# Substitutions in a nanobody against a rhodanese domain protein

The target, a rhodanese domain-containing protein from a Vulcanimicrobiota bacterium: MPRTSITAEELRNAAPNSVTLIDVRAKPDKQQLRGARRYDPEKLMKAEELDLPLPHDGPLVLYCGHGNSSAKLAERFRDAGFLNALYLEGGYAAAEEAGLPLEELSQEQPIPGEPDAGIKRI

The starting binder, a nanobody (VHH): QVQLVESGGGLVQAGGSLRLSCAASGSTISDYVVGWYRQAPGKQREVVATSNYDGKTYYADSVKGRFTISRDNDKNTVDLQMNNLKPEDTADYYCRAQRLITGGIWADYWGQGTQVTVSS

Co-folded model of the target and the binder:
């Protein structure tokens, strides 16, 4: 059976830099998984295309707070051509409990091709 | 334990067509993301086309509309139909199969490659 998810223990045991971590929490507090790239989940769901500067040739692991909402986004990533996209079971909470490295929140990444988001023309 | 053997490479004139085939053995590819990659001299290896187990596909922008990936789980093969070939398509072409297995191990198998040369 093909897998669509990874556990926090499996992620902790994965080779360094072998996956791309994608933080899709709607309301993150102060920290993220180390090295994660952050995207707004509502903007990802609304985008017509997911033309993101992310690798198409390796695993992407999406995580939300507790793991329920990231499964849908992972499927949307696969539909958009990120065929190795998975979600993290238990989300950020499971990763924190498993002792994965954390860091301060990075800047939220832009989503190219968004509908007009009030971009001011000058 | 998957072994991948590519075939179908060769010399072709610009505008021509070529079909690459990848035969897998040792295990079925039905649970794998499979695909074709290429590397031109002096360049990094890049993804050309991929296909997952549920029929979803991805194509690099440079080949969209010209190349078609197809998988046949019964024959355990993945093919790349290349049409309207250009000199820029000249490269070594590699088959790849990937999946996540128990314990967080990312299974990642490569073939040895087949050379495609597109002359002008």
């Amino acid at each position: 059976m093909p897998r669509t998810s990874i556990t926090a223990e499996e992620l902790r045991n994965a080779a360094p830099n072998s996956v791309t971590l994608i933080d899709v929490r709607a309301k993150p507090d102060k920290q993220q998984l180390r090295g994660a790239r952050r995207y707004d989940p509502e903007k990802l769901m609304k985008a017509e295309e997911l033309d993101l500067p992310l690798p198409h040739d390796g695993p992407l692991v999406l995580y939300c707070g507790h793991g329920n909402s990231s499964a849908k986004l992972a499927e949307r990533f696969r539909d958009a051509g990120f065929l190795n996209a998975l979600y993290l079971e238990g989300g950020y909470a499971a990763a924190e409990e498993a002792g994965l490295p954390l860091e301060e929140l990075s800047q939220e990444q832009p989503i190219p091709g968004e509908p007009d988001a009030g971009i001011k023309r000058i | 334990q998957v072994q991948l053997v590519e075939s179908g490479g060769g010399l072709v004139q610009a505008g021509g067509s070529l079909r690459l085939s990848c035969a897998a053995s040792g295990s079925t590819i039905s649970d794998y993301v499979v695909g074709w990659y290429r590397q031109a001299p002096g360049k990094q290896r890049e993804v050309v086309a991929t296909s997952n187990y549920d029929g979803k596909t991805y194509y690099a922008d440079s080949v969209k509309g010209r190349f078609t990936i197809s998988r046949d789980n019964d024959k355990n093969t993945v093919d790349l139909q290349m049409n309207n070939l250009k000199p820029e398509d000249t490269a070594d072409y590699y088959c790849r199969a990937q999946r996540l297995i128990t314990g967080g191990i990312w299974a990642d198998y490569w073939g040895q490659g087949t050379q495609v040369t597109v002359s002008s």

The site spans the target's N-terminal residues M1 to E10, a loop from H56 to P59, and a stretch from helical R78 and D79 through L83 and N84 to L86 on a strand. The nanobody's CDR1 meets M1, L83 and N84, while CDR2 covers P2, H56 and much of R78 to L83. CDR3 reaches R3, I6, E10, D57, P59, N84 and L86, and framework Y37 rests against the target's D57.

All structures and binding outcomes here are computed, not measured. Each design is compared with its parent, the best design up to that point. Substitutions are always in the binder, whose numbering simply runs along the chain.

## Design 1: K56->R/T102->S

The predicted binding verdict for K56->R/T102->S: improved. In CDR2, K56 lies against the target's R78 and D79, forming a salt bridge with D79. Arginine keeps these contacts and also bridges to E75, though it comes near the like charge of R78. Its broad charged group plausibly suits this acidic helix. CDR3 position 102 only grazes the target's R3 and E10 either way, and binder Y58 loses contact with target L83. Both substitutions carry forward.

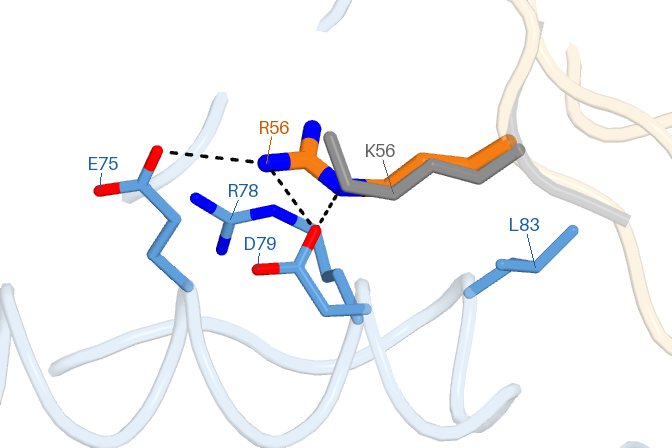
K56->R beside target E75, R78, D79 and L83, with the old side chain gray, the new one orange and the target's residues blue. In every panel, a dashed line is a polar contact in that particular model; only those that persist from model to model count as bonds in the text.

## Design 2: D31->Y/Y53->W

Of the parent and the D31->Y/Y53->W variant, the better predicted binder is the variant. In CDR1, D31 touches the target's M1 and hydrogen bonds to its backbone. Tyrosine gives up that bond but covers both M1 and P2. In CDR2, position 53 goes from touching both residues to resting on P2 alone. Aromatic rings stack well on proline, which may explain the gain, though neither substitution is tested alone. This becomes the parent.

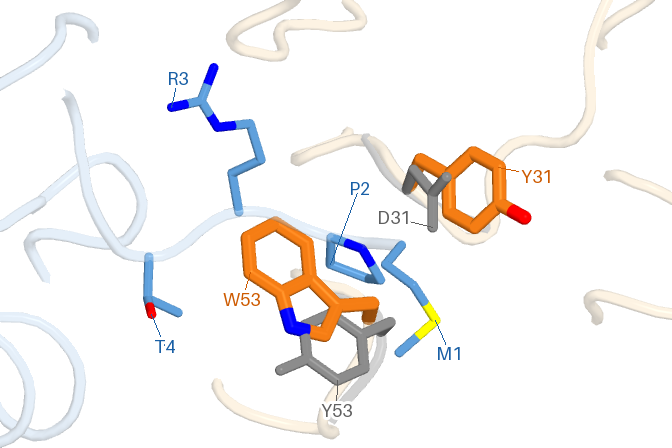
Y53->W and D31->Y with target M1, P2, R3 and T4.

## Design 3: V33->A/G104->M

Per the model, binding after V33->A/G104->M moves sharply downward, and no reliable complex emerges. In the parent, CDR1's V33 sits against the target's L83 and N84, and CDR3's G104 skims E10 and A14. Alanine may be too small to cover the leucine, while methionine adds bulk where the loop had no side chain. Neither is kept.

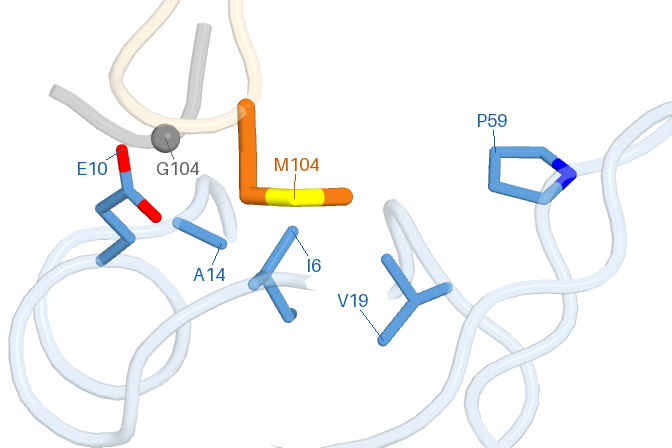
G104->M with target I6, E10, A14, V19 and P59.

## Design 4: Y31->R/W53->F/T57->I/G103->Y

According to the prediction, Y31->R/W53->F/T57->I/G103->Y binds far worse than the parent, with no dependable placement on the target. The substitutions alter both rings over the target's P2, a CDR2 threonine at the edge of G81 and L83, and a glycine whose backbone hydrogen bonds to E10. Reduced cover of the proline or crowding near E10 could be responsible. The parent stays.

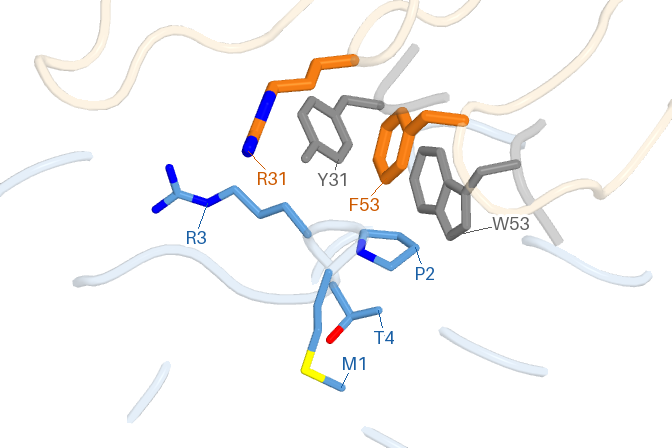
W53->F and Y31->R with target M1, P2, R3 and T4.

## Design 5: Y58->L/G104->T

For Y58->L/G104->T, the computed verdict is much worse binding, and the model cannot settle on a complex. The parent's Y58, in CDR2, lies across the target's H56 and G81, a surface that may suit a flat ring better than a branched leucine. Threonine also restricts the flexible CDR3 backbone near target E10. Both are discarded.

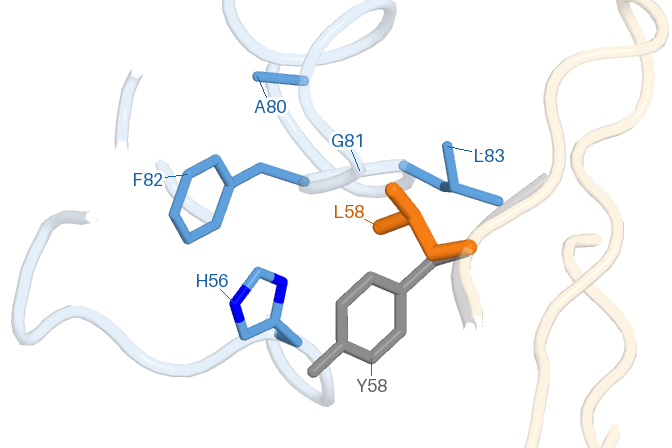
Y58->L, overlaid on the parent's pose, with target H56, A80, G81, F82 and L83.

## Design 6: R96->K/L100->N

Between the parent and R96->K/L100->N, the parent is by far the better predicted binder. In CDR3, lysine keeps R96's hydrogen bond to the backbone of target D57 but loses the salt bridge to its side chain. L100 lies against the target's R3 and I6, whereas asparagine touches P2 and hydrogen bonds to N84 and the R3 backbone.

Binder W106 picks up target V19, but binder G103 loses its bond to E10. The new polar contacts apparently cannot make up for the lost nonpolar and charged ones, and the parent stands.

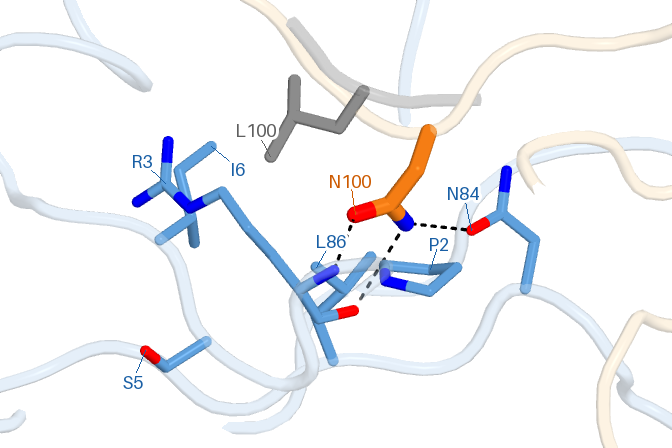
L100->N with target P2, R3, S5, I6, N84 and L86.

## Design 7: Y31->D/V33->I/N52->D/Q98->E

Modelled binding after Y31->D/V33->I/N52->D/Q98->E moves upward. Position 31 returns to aspartate and keeps the target's P2 but not M1, so tyrosine is not essential there. I33 retains target L83 while leaving N84, and CDR2's D52 touches L83 as asparagine did. In CDR3, E98 gives up glutamine's hydrogen bonds to target N84 and the D57 backbone, and only brushes D57.

These local changes do not explain the gain. Elsewhere, binder R56 reaches target L83, and the backbones of binder I101 and G104 form hydrogen bonds to target R3 and E10, respectively, suggesting a better seated CDR3. All four substitutions carry forward.

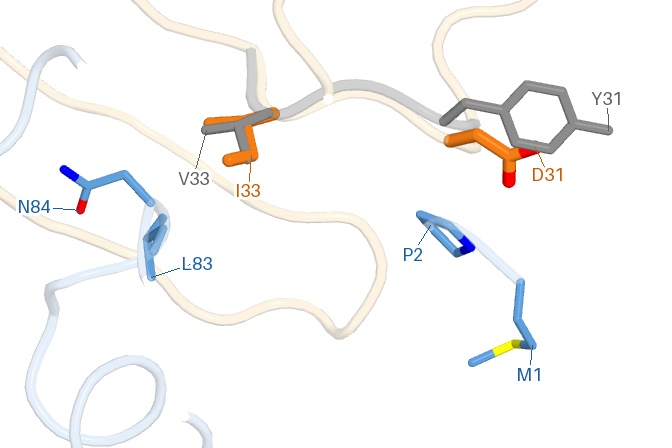
V33->I and Y31->D with target M1, P2, L83 and N84.

## Design 8: D52->S/L100->D/G103->D/G104->A

The prediction has D52->S/L100->D/G103->D/G104->A binding far worse than the parent, without a credible bound structure. Serine shortens a side chain touching the target's L83. Aspartate at 100 puts a charge where leucine meets the target's R3, I6 and L86. Both glycines that bond to target E10 are replaced, one by an acid that could repel it. The causes cannot be separated, and nothing is kept.

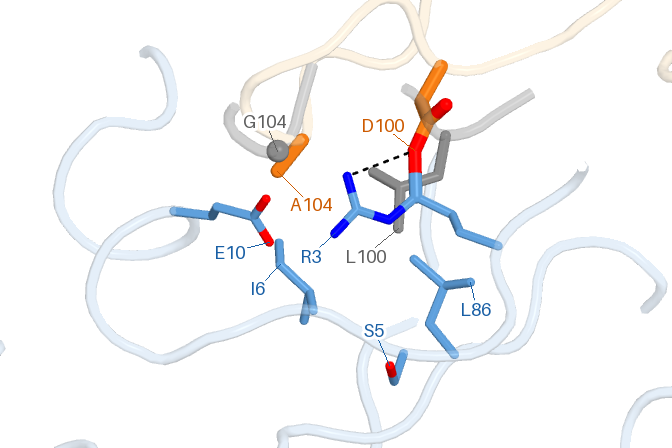
L100->D and G104->A with target R3, S5, I6, E10 and L86.

## Design 9: D52->I/Y58->S

The predicted verdict on D52->I/Y58->S is a large loss of binding, with the nanobody's position left uncertain. Isoleucine might seem a natural partner for the target's L83, but its branching may fit poorly in place of D52. Serine removes the ring that covers target H56 and G81, which could mask any benefit at 52. The parent is unchanged.

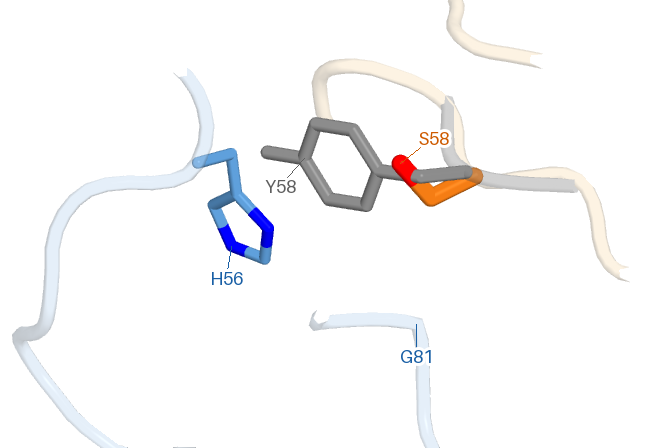
Y58->S, overlaid on the parent's pose, with target H56 and G81.

## Design 10: T50->I/G104->S

Of the parent and T50->I/G104->S, the model favors the parent. In CDR2, isoleucine turns T50's marginal contact with target L83 into a full one. S104, however, loses glycine's backbone hydrogen bond to target E10, and the bonds from binder I101 to R3 and from G103 to E10 also disappear. Even a small side chain at 104 seems to unsettle the loop. The variant is set aside.

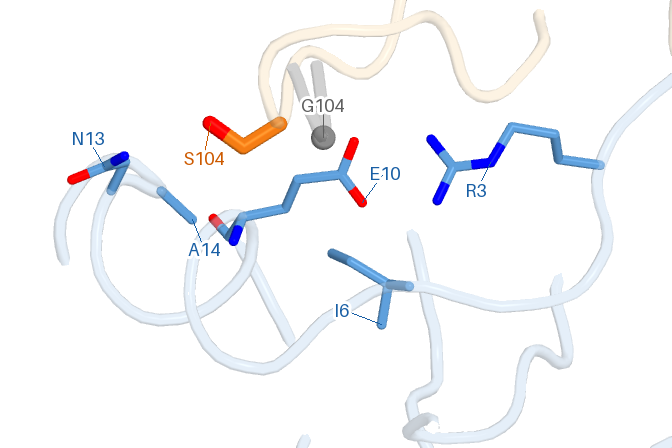
G104->S with target R3, I6, E10, N13 and A14.

## Design 11: Y58->T/I101->E

Per the model, Y58->T/I101->E moves binding downward. Threonine keeps the target's G81 and touches L83 but no longer reaches H56. E101 preserves the backbone bond to target R3. Binder D31 gains target M1 and W106 gains G58, but binder Y37 and R96 both lose D57, and G104 loses its bond to E10. The tyrosine may help hold the nanobody against the target's H56 loop. The parent remains.

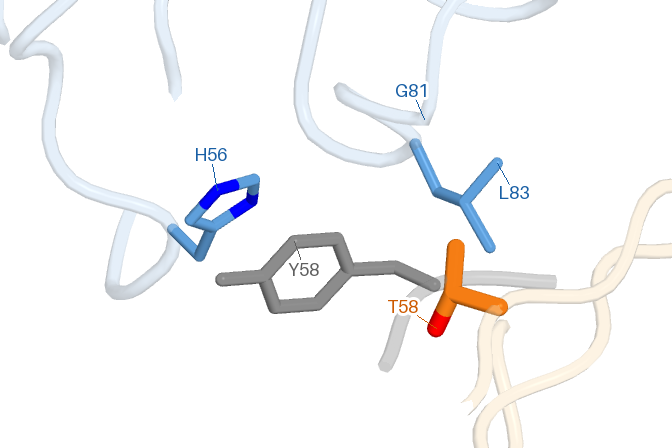
Y58->T with target H56, G81 and L83.

## Design 12: S51->I/Y58->H/E98->A/G104->S

S51->I/Y58->H/E98->A/G104->S is predicted to bind far worse than the parent and yields no trustworthy complex. The parent's S51 and E98 make only glancing contact with the target's L83 and D57, respectively. Likelier causes are the smaller, more polar ring facing target H56 and G81, and the loss of the glycine bonded to E10. None of the four is retained.

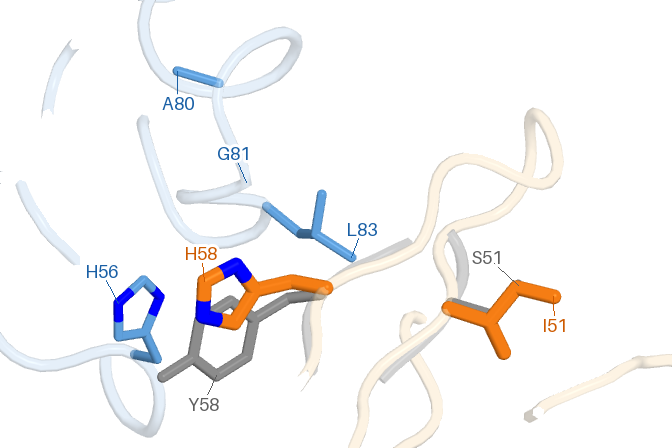
Y58->H and S51->I, overlaid on the parent's pose, with target H56, A80, G81 and L83.

## Design 13: T50->S/I101->A/S102->V/G103->A

The computed verdict for T50->S/I101->A/S102->V/G103->A: binding is about steady. A101 and A103 keep the backbone hydrogen bonds to the target's R3 and E10, consistent with main-chain contacts that need no particular side chain. Binder positions 50 and 102 stay peripheral. Binder Y58 gains target L83, while D31 loses P2. Position 103 thus accepts a methyl group, but with no clear gain the parent is kept.

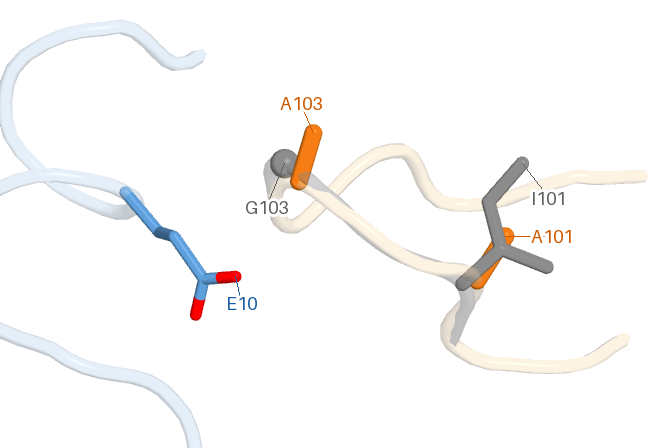
G103->A and I101->A with target E10.

## Design 14: I29->V/A107->V

Of the parent and I29->V/A107->V, neither is clearly the better predicted binder. Position 29 in CDR1 and position 107 in CDR3 have no consistent target contact before or after. Binder R96 exchanges its bond to the target's D57 backbone for a salt bridge, and E98 settles against D57 and bonds to the G58 backbone. These shifts bring no evident benefit, so the parent stays.

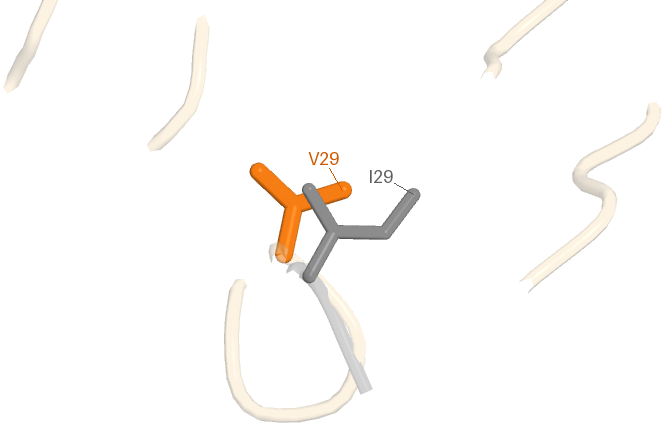
I29->V, with no target residue near enough to be drawn.

## Design 15: Y58->S/L100->F/S102->A/G104->N

Modelled binding after Y58->S/L100->F/S102->A/G104->N falls steeply, and no convincing complex forms. Phenylalanine keeps position 100 nonpolar but may be too bulky among the target's R3, I6 and L86. It cannot be judged alone, since the ring over target H56 and the glycine at E10 go too. Peripheral position 102 probably matters less. The variant is dropped.

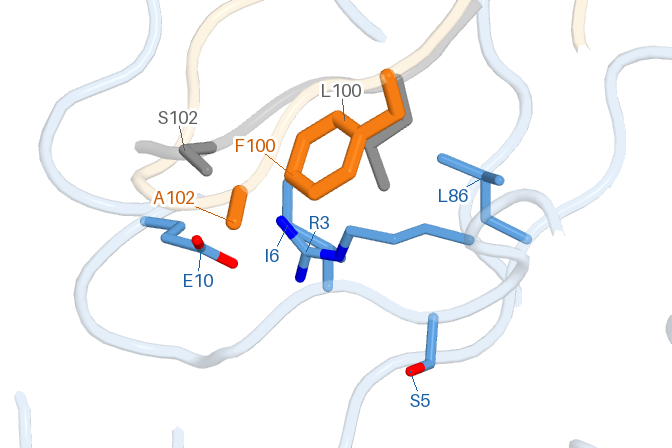
L100->F and S102->A, overlaid on the parent's pose, with target R3, S5, I6, E10 and L86.

## Design 16: D52->F/Y58->N/R96->Y/E98->Y

According to the prediction, D52->F/Y58->N/R96->Y/E98->Y binds far worse than the parent, with no well-defined docking. Large rings replace the small residue beside the target's L83 and both charged residues near D57, including the arginine bonded to its backbone. Meanwhile, the ring over target H56 and G81 is removed. Crowding and lost contacts are both plausible, and the parent holds.

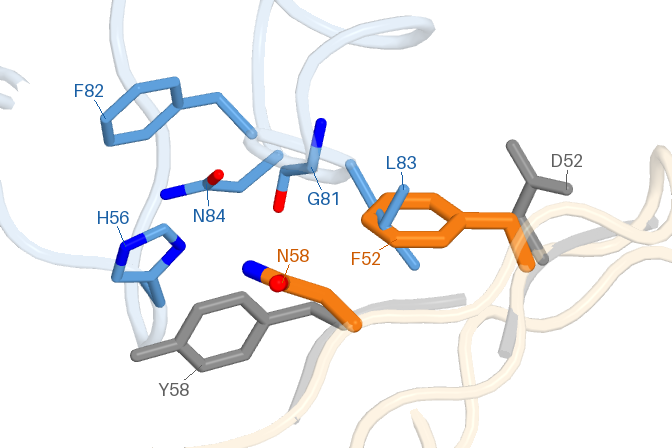
Y58->N and D52->F, overlaid on the parent's pose, with target H56, G81, F82, L83 and N84.

## The resulting binder

The best overall is design 7: QVQLVESGGGLVQAGGSLRLSCAASGSTISDYIVGWYRQAPGKQREVVATSDWDGRTYYADSVKGRFTISRDNDKNTVDLQMNNLKPEDTADYYCRAERLISGGIWADYWGQGTQVTVSS

It differs from the start by V33->I/N52->D/Y53->W/K56->R/Q98->E/T102->S. It is predicted to bind far better than the starting nanobody, and its interface is modelled with confidence.

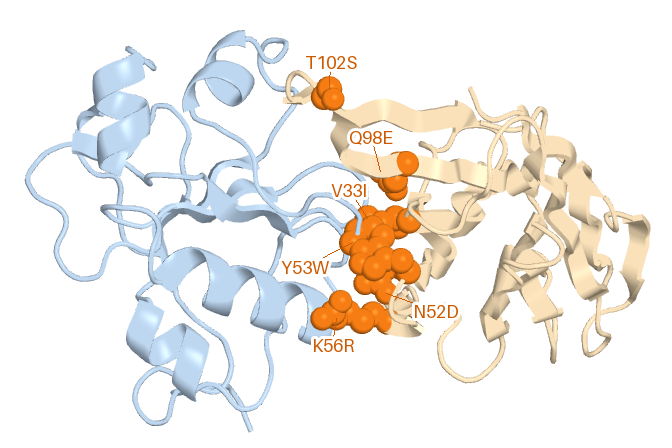
The whole final complex, with the target pale blue, the binder pale orange and side chains that differ from the start as orange spheres.

## What this target wants

The predictions favor nonpolar cover at several spots: binder W53 on target P2, I33 on L83, Y58 across H56 and G81, and L100 against R3, I6 and L86. Binder W106, on target P59, N84 and L86, and Y37, on D57, also contribute contacts but are never varied. Arginine is favored at binder 56, pairing with target D79, and at 96, beside D57. Small, polar aspartate or asparagine fits at 52.

The modelled CDR3 holds the target's R3 and E10 through its backbone at 101, 103 and 104. Alanine is tolerated at 101 and 103, as are modest changes at 29, 50, 102 and 107.

The predictions argue against bulk or charge at binder 103, large nonpolar residues at 52, and replacing Y58, L100 or G104. Every design that replaces one of those three fares worse, although each also carries other substitutions, so their individual importance remains an inference.